# Mutating a minibinder against a dinitrogenase cofactor biosynthesis domain

The target is a dinitrogenase iron-molybdenum cofactor biosynthesis domain-containing protein from Treponema sp.

Target sequence: MADKLVGFASLDGLAVDEHFGHAQYWQIYNFAGDAEFVETRKMPPVCGGSCSENFEPAYQLLKDCKALFVAKIGQSAAAYMLGKGLKVFEAAGSIDRLALAIKEQGLV

Starting binder: GEEEFERFKSMSGEEQWDFLRERLRRENPEYEIFAAHIVYRILFGASGEEIRAYFRDPEAFRERARELR

Backbone model:
């Protein structure tokens, strides 16, 4: 049974509310069965005060995910992550509701 | 139209990115969560002529967004 990991950019663990460049906490869920919380992963923000446009550390942290959910993502970051094969979805709101949408639409 | 396309061409890449994402939200709100995929595929995959067509024909953009989701 293969894992189907999804990362949600969320500080509070309840809602996606962070721009990709500012995200410091990623809530990881496994969608191989019912959506199940796995762990929180932490990283310094990509654009914490000076945006280096170095997206590789974020990719290395998240590369086992099939998809990421963020409130918003810029062109350069999206091109990098999508070019590496991760799906990136822009949505804000409850992780519980997004998890239902993921399952209903077969996003992963 | 052609005026809108010329304005679009004059935008920076990030401006073009934002413009198409907002157009998608306005015209195809049911595909909002796919916005990064759709706009990425357009900006990095479509020809200039294909993009121009989206400004000539209101339905062309909606049809393409539906195809790319």
């Amino acid at each position: 049974m293969a894992d189907k990991l999804v990362g949600f950019a969320s500080l509070d663990g309840l809602a996606v509310d962070e721009h990709f460049g500012h995200a410091q906490y990623w809530q990881i869920y496994n969608f191989a069965g019912d959506a199940e919380f796995v762990e929180t992963r932490k990283m310094p923000p990509v654009c914490g005060g000076s945006c280096s446009e170095n997206f590789e550390p974020a990719y290395q942290l998240l590369k086992d995910c099939k998809a990421l959910f963020v409130a918003k993502i810029g062109q350069s970051a999206a091109a990098y992550m999508l070019g590496k094969g991760l799906k990136v979805f822009e949505a804000a709101g409850s992780i519980d509701r997004l998890a239902l949408a993921i399952k209903e639409q077969g996003l992963v | 139209g052609e005026e809108e396309f010329e304005r679009f061409k004059s935008m920076s890449g990030e401006e073009q990115w934002d413009f198409l994402r907002e157009r998608l939200r306005r015209e195809n709100p049911e595909y909002e969560i796919f916005a990064a995929h759709i706009v990425y595929r357009i900006l990095f995959g479509a020809s200039g002529e294909e993009i121009r067509a989206y400004f000539r024909d209101p339905e062309a953009f909606r049809e393409r967004a539906r195809e790319l989701r």

Every structure and binding outcome described here comes from computation rather than experiment.

## Y31L/H37Q

Binding-wise, the Y31L/H37Q variant is predicted to be greatly improved, and it becomes the incumbent, the design on which subsequent candidates are built. In the binder's third helix, His37 lay against target Leu82, Lys87 and Phe89. Gln37 instead meets target Val88 and hydrogen-bonds to its backbone, while binder Ile33 gains contact with target Ala91. A flexible amide plausibly suits this exposed strand, although loop position 31, which makes no lasting contact, may also contribute.

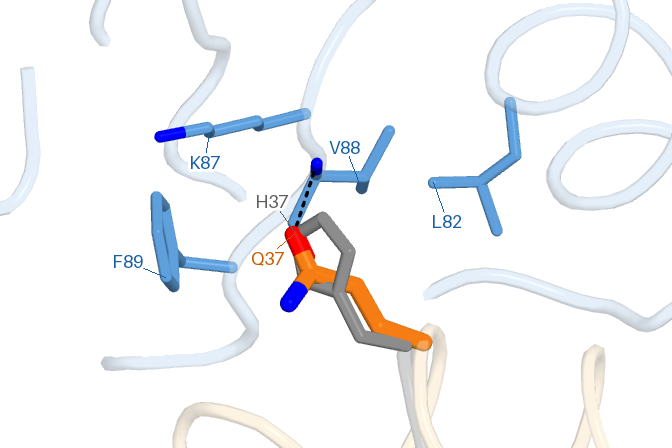
H37Q beside target Leu82, Lys87, Val88 and Phe89, with the old side chain gray, the new one orange and target residues blue. Only one of the repeated predictions is pictured each time, with dashes for its possible hydrogen bonds; the discussion ignores those that don't recur across predictions.

## Q37L/F44T

With Q37L/F44T, the binder is predicted to grip the target far worse. It cannot be placed reliably, and the incumbent stands. Leucine lacks the amide with which Gln37 bonds to target Val88, and threonine is much smaller than Phe44, which covers target Gln75 and Ala79. Either loss could be responsible.

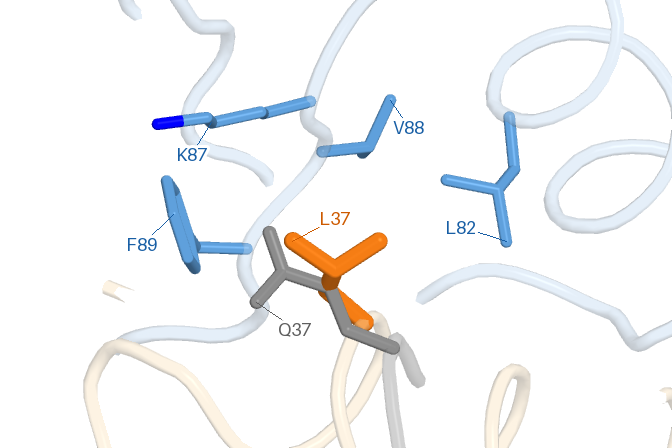
Q37L beside target Leu82, Lys87, Val88 and Phe89.

## M11L/E14D/F34L

Where M11L/E14D/F34L is made, predicted affinity slips, and the candidate is dropped. Binder position 11 stays off the interface, and position 14 only grazes target Gln75. In the loop before the third helix, Leu34 gives up the phenyl ring's contacts with target Phe89 and Leu107 and takes over Ile33's backbone hydrogen bond to target Glu90.

Binder Ile33 now reaches target Phe69 and Leu98, and binder Arg25 pairs with Glu90. These gains apparently fail to offset the losses, which include the Gln37 hydrogen bond and Ala36's contact with Glu90.

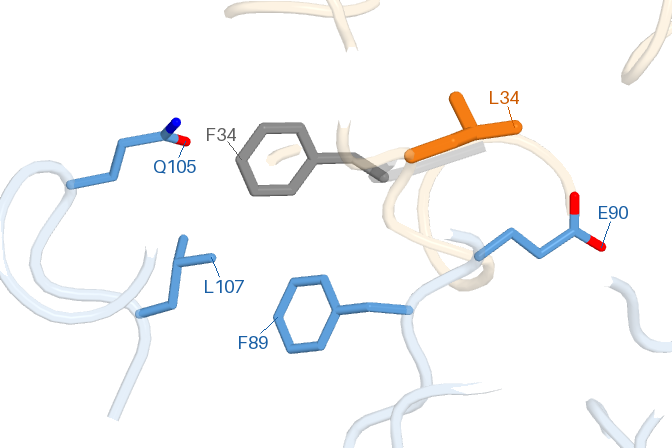
F34L beside target Phe89, Glu90, Gln105 and Leu107.

## E14D/I33N

Predicted binding of the E14D/I33N variant is severely impaired, so neither mutation is kept. Asp14 remains peripheral. Asn33 preserves the backbone bond to target Glu90 but loses isoleucine's contacts with target Phe89 and Ala91. A polar side chain probably suits this nonpolar patch poorly, and a new salt bridge from binder Arg25 to Glu90 does not compensate.

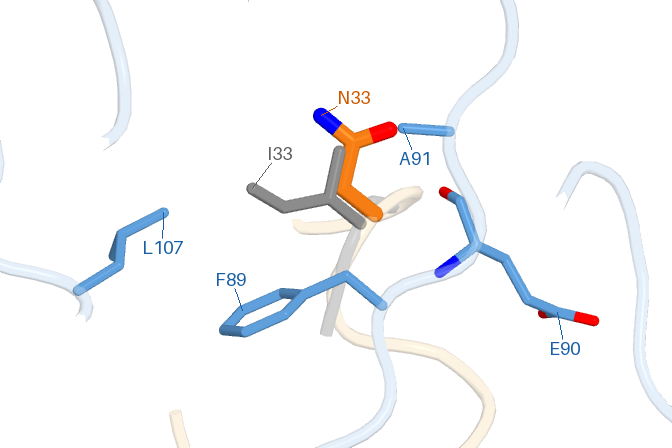
I33N beside target Phe89, Glu90, Ala91 and Leu107.

## G13N/W17Q/A35Y

With G13N/W17Q/A35Y, the modelled grip is much weaker, and no dependable complex emerges. Trp17, in the binder's second helix, hydrogen-bonds to the backbone of target Ile73 and lies across target Gly74, Gln75 and Ala78. Glutamine can donate a hydrogen bond but cannot supply that broad surface. Added bulk at binder positions 13 and 35, at the margins of target Gln75 and Glu90, may also interfere.

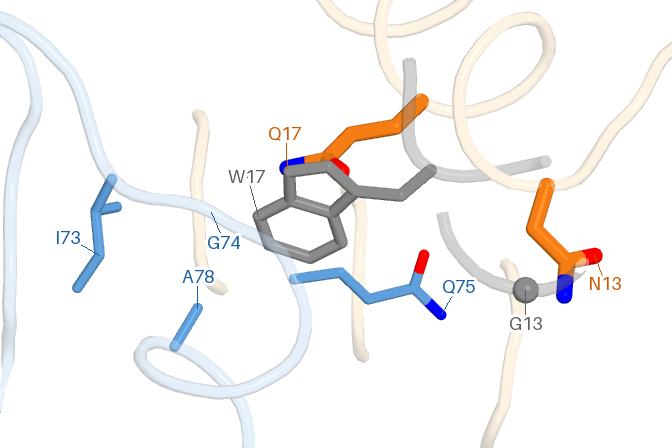
W17Q and G13N beside target Ile73, Gly74, Gln75 and Ala78.

## E14Q/W17T

Where E14Q/W17T is made, computed affinity falls sharply and the binding mode becomes uncertain. Binder Glu14 only brushes target Gln75, so the likelier cause is Thr17. Its short, branched side chain is a poor helix former and is unlikely to span target Ile73 to Ala78 as the indole does.

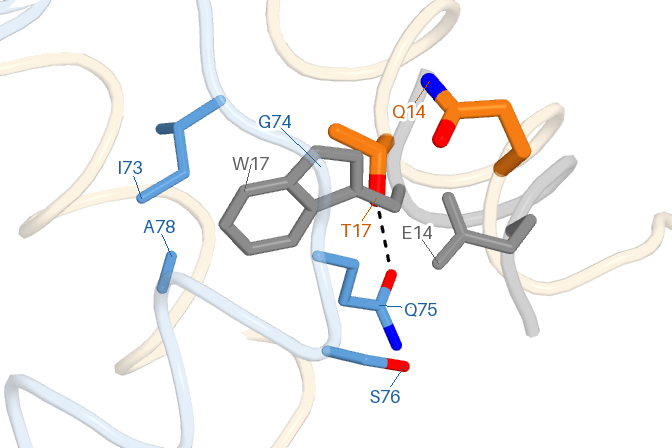
W17T and E14Q beside target Ile73, Gly74, Gln75, Ser76 and Ala78.

## W17Y/Q37F/L68R

Binding-wise, the W17Y/Q37F/L68R variant is predicted to be heavily impaired, with no trustworthy placement. Tyr17 remains aromatic but moves the donor that served target Ile73, while Phe37 has no side-chain donor for target Val88. Leu68, near the binder's C-terminus, has no lasting contact to lose. With both hydrogen bonds at risk, tyrosine cannot be judged alone.

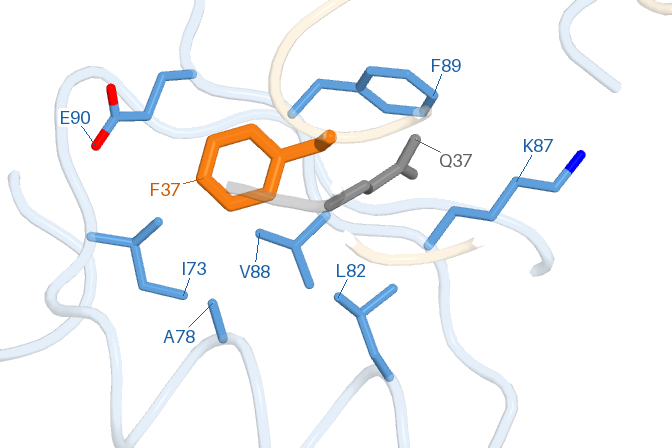
Q37F beside target residues including Leu82, Lys87, Val88 and Phe89.

## E32L/Q37M/L43I

With E32L/Q37M/L43I, the binder is expected to hold the target far less well, and its position is unresolved. Methionine approximates glutamine's length without its amide, suggesting that reach alone is insufficient at target Val88. Binder Glu32 and Leu43 merely skim target Glu90 and Gln75, but their mutations cannot be excluded as causes.

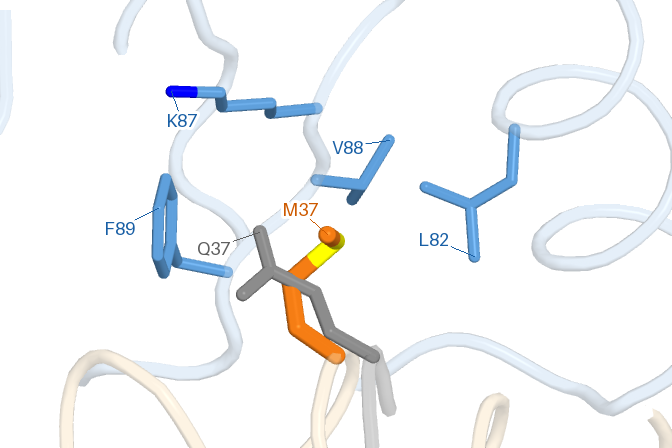
Q37M beside target Leu82, Lys87, Val88 and Phe89.

## E14M/I33H/A35S

Where E14M/I33H/A35S is made, predicted affinity drops steeply, leaving no credible bound arrangement. His33 puts a polar ring where isoleucine meets target Phe89 and Ala91, consistent with a need for a nonpolar side chain. Binder positions 14 and 35 have only marginal contacts to lose.

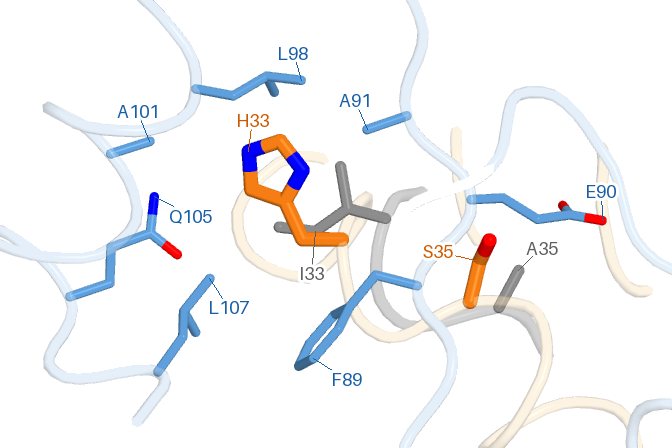
I33H and A35S beside target residues including Phe89, Glu90, Ala91 and Leu98.

## G13T/L43S

Modelled binding of the G13T/L43S variant is greatly impaired, and no reliable complex forms. Both original residues only graze target Gln75, so the contacts do not explain the result. Threonine might crowd the start of the binder's second helix, or serine might destabilize the third.

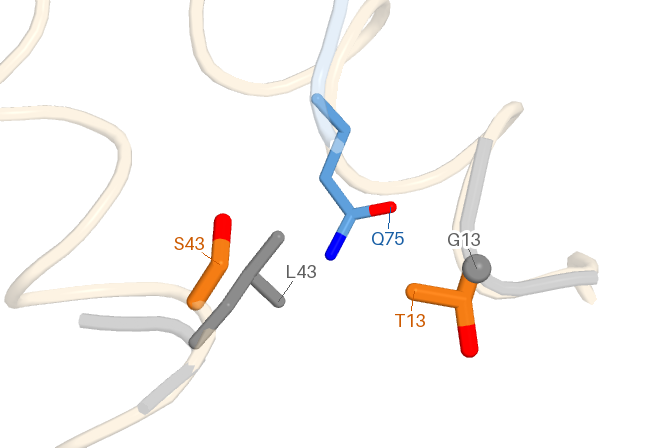
G13T and L43S beside target Gln75.

## E14P/F34A

With E14P/F34A, the predicted grip is far worse and the docking indeterminate. Ala34 removes the ring that meets target Phe89 and Leu107, while proline constrains the binder's backbone near Trp17. The two effects cannot be separated.

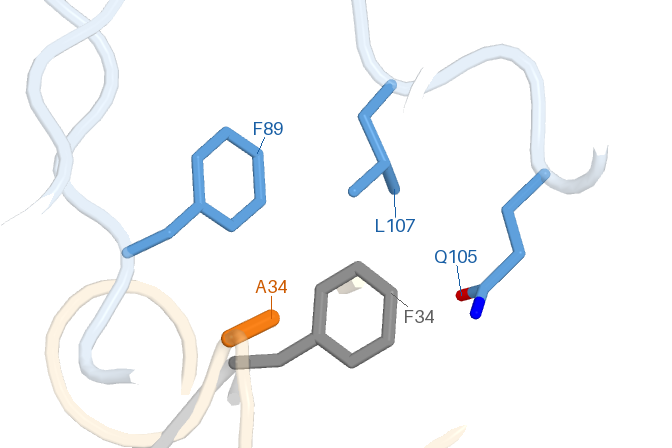
F34A beside target Phe89, Gln105 and Leu107.

## S10K/E14D/R41E

Where S10K/E14D/R41E is made, predicted affinity climbs, and this candidate replaces the Y31L/H37Q incumbent. The mutated residues' contacts offer no explanation: binder positions 10 and 41, in the first and third helices, remain off the interface, and Asp14 still only brushes target Gln75. Redistributed charge may act indirectly. In this incumbent, binder Gln37 rests against target Leu82 rather than bonding to Val88.

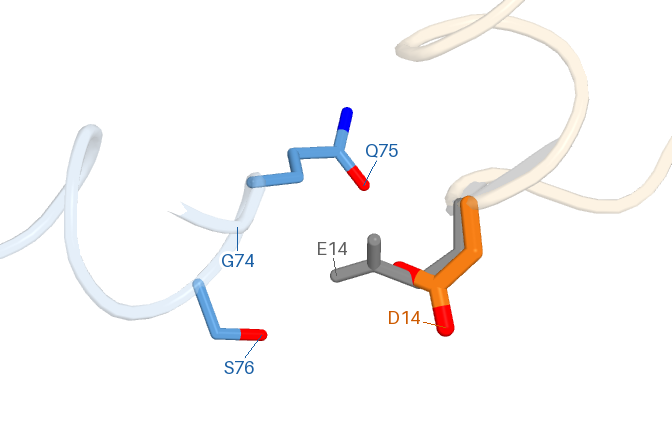
E14D beside target Gly74, Gln75 and Ser76.

## E32I/I33T/Y40F

Binding-wise, the E32I/I33T/Y40F variant is computed to be severely impaired, without a dependable orientation. Thr33 retains branching but offers target Phe89 less nonpolar surface. Phe40 keeps the ring that lies on target Ala79 and Leu82 and loses only a hydroxyl, while Ile32 removes a peripheral charge. Earlier candidates make position 33 a reasonable suspect.

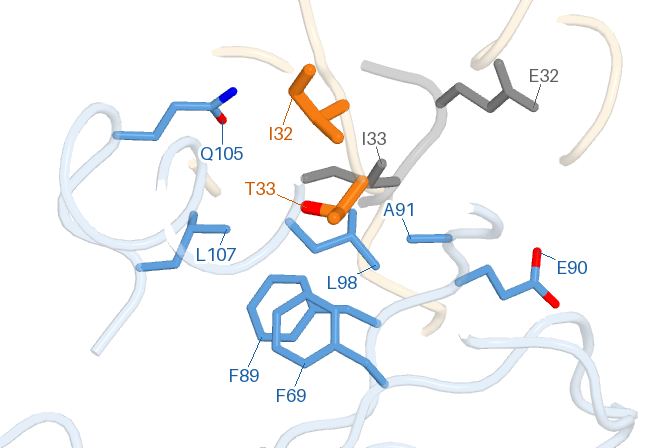
I33T and E32I beside target residues including Phe69, Phe89, Glu90 and Ala91.

## E32D/A36G/Y40L

With E32D/A36G/Y40L, the binder is predicted to grip much more weakly and finds no convincing placement. Gly36 removes the methyl group touching target Glu90 and may loosen the binder's third helix. Leu40 replaces the flat ring over target Ala79 and Leu82. Either seems more disruptive than shortening the peripheral Glu32.

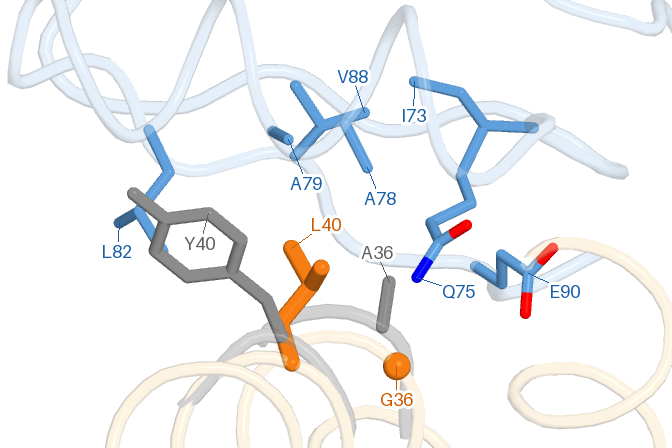
Y40L and A36G beside target residues including Ala79, Leu82, Val88 and Glu90.

## E32L/Q37N/F44W

Where E32L/Q37N/F44W is made, expected affinity declines sharply. Asn37 exchanges contact with target Leu82 for Lys87 and a hydrogen bond to the Val88 backbone, so that bond alone does not secure a favorable prediction. Trp44 keeps target Gln75 but loses Ala79, and Leu32 only skims target Ala91. Poorer coverage of the target helix may account for the decline.

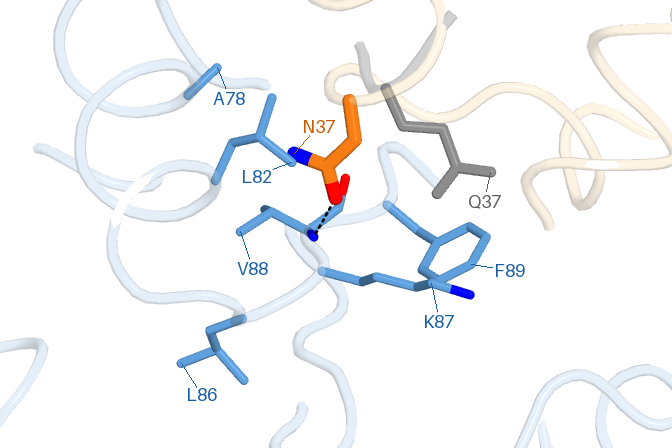
Q37N beside target residues including Leu82, Lys87, Val88 and Phe89.

## R21Q/I33S/R69M

The R21Q/I33S/R69M variant is greatly impaired in predicted binding. In the binder's second helix, Gln21 reduces a salt bridge with target Glu90 to a neutral hydrogen bond. Ser33 keeps its backbone bond but loses target Phe89, and binder Gln37 leaves target Leu82. Terminal Met69 forfeits only a faint contact with target Gln105, so the lost charge pairing and packing probably matter more.

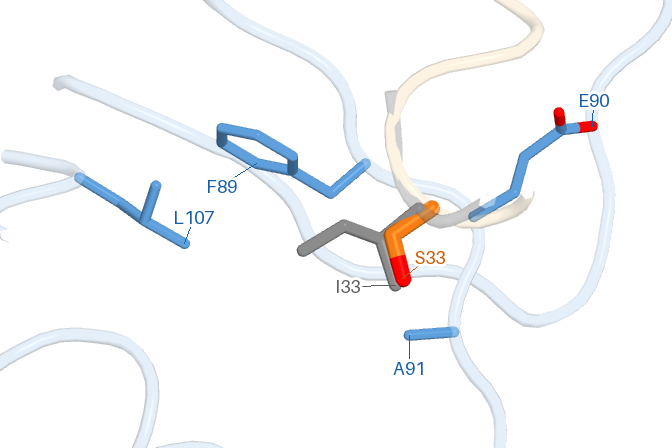
I33S beside target Phe89, Glu90, Ala91 and Leu107.

## M11L/F34L

With M11L/F34L, the modelled grip is far worse, the complex is poorly defined, and the incumbent stands. Binder position 11 has no lasting target contact, whereas Phe34 meets target Phe89 and Leu107. As with M11L/E14D/F34L, leucine appears not to replace the ring adequately in this background.

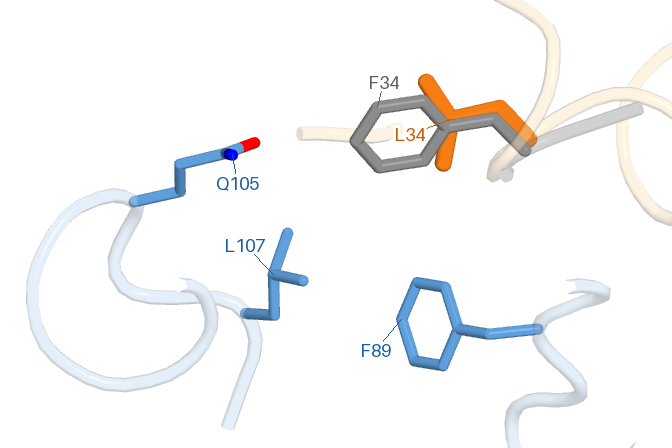
F34L beside target Phe89, Gln105 and Leu107.

## R25E/F34I/Q37R

Where R25E/F34I/Q37R is made, computed affinity falls steeply, and no reliable binding mode remains. Glu25 brings negative charge near target Glu90, Ile34 removes the ring from target Phe89 and Leu107, and Arg37 brings positive charge toward target Leu82 and Lys87. Each could contribute.

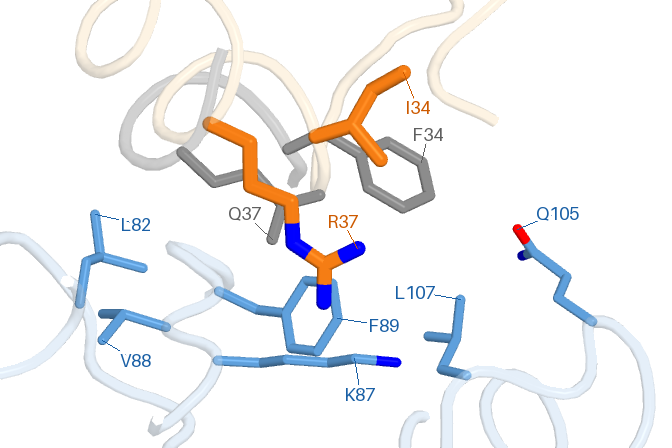
Q37R and F34I, overlaid on the incumbent's pose, beside target residues including Leu82, Lys87, Phe89 and Leu107.

## M11L/F34L/A46L

Binding-wise, the M11L/F34L/A46L variant is predicted to be improved, and it becomes the incumbent. It differs from the unfavorable M11L/F34L candidate only by A46L, which therefore accounts for the reversal. Leu46 occupies a binder loop without lasting target contact, so its effect is presumably indirect.

The binder shifts, and Leu34 gives up the contacts with target Phe89 and Leu107 while taking over Ile33's backbone bond to Glu90. Binder Arg21 gains packing against target Lys72 and Glu90 and a hydrogen bond to the Ile73 backbone. These gains may outweigh the loss of Ala36's contact with target Glu90 and Phe44's with target Ala79.

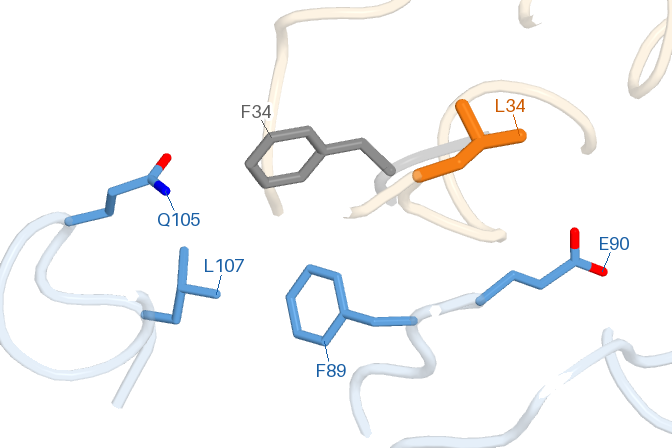
F34L beside target Phe89, Glu90, Gln105 and Leu107.

## The resulting design

The best design carries S10K/M11L/E14D/Y31L/F34L/H37Q/R41E/A46L. It has a confidently modelled interface and is predicted to bind far better than the starting binder.

Final sequence: GEEEFERFKKLSGDEQWDFLRERLRRENPELEILAAQIVYEILFGLSGEEIRAYFRDPEAFRERARELR

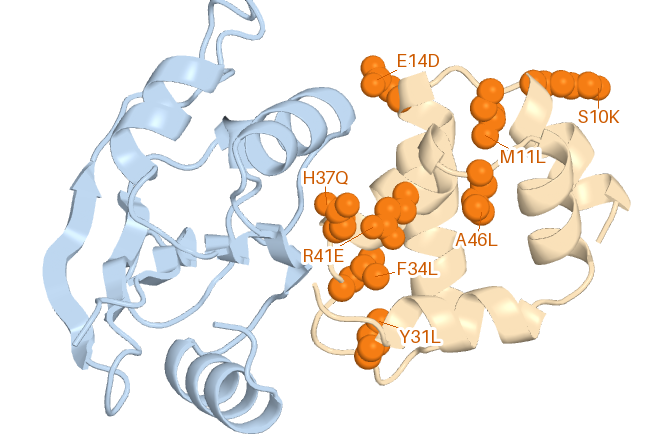
The final complex, with the target pale blue, the binder pale orange and side chains that differ from the start as orange spheres.

## What the target asks of a binder

Along target Ile73 to Leu82, the predictions favor aromatic coverage: binder Trp17 with its backbone-directed hydrogen bond, Tyr40 over Ala79 and Leu82, and Phe44 against Gln75. Around the target's Phe89 they favor nonpolar side chains, notably binder Ile33, which also reaches Phe69 and Leu98, supported by Ala35 and Leu68.

The exposed strand is held by backbone hydrogen bonds, from binder Leu34 to target Glu90 and binder Ala36 to target Val88. Complementary polar groups surround it. Binder Arg21 and Arg25 engage Glu90, while binder Glu22, Glu32 and Asp14 meet target Lys72, Arg97 and Gln75, respectively.

The predictions disfavor candidates with polar residues at binder position 33 or with replacements for Trp17, Tyr40, Phe44 or Gln37, although Gln37 is not among the final contacts. Each of these mutations came with others, so individual blame remains an inference. Leu34 is favored only alongside Leu46, which shows that a residue away from the interface can decide how an interface mutation fares.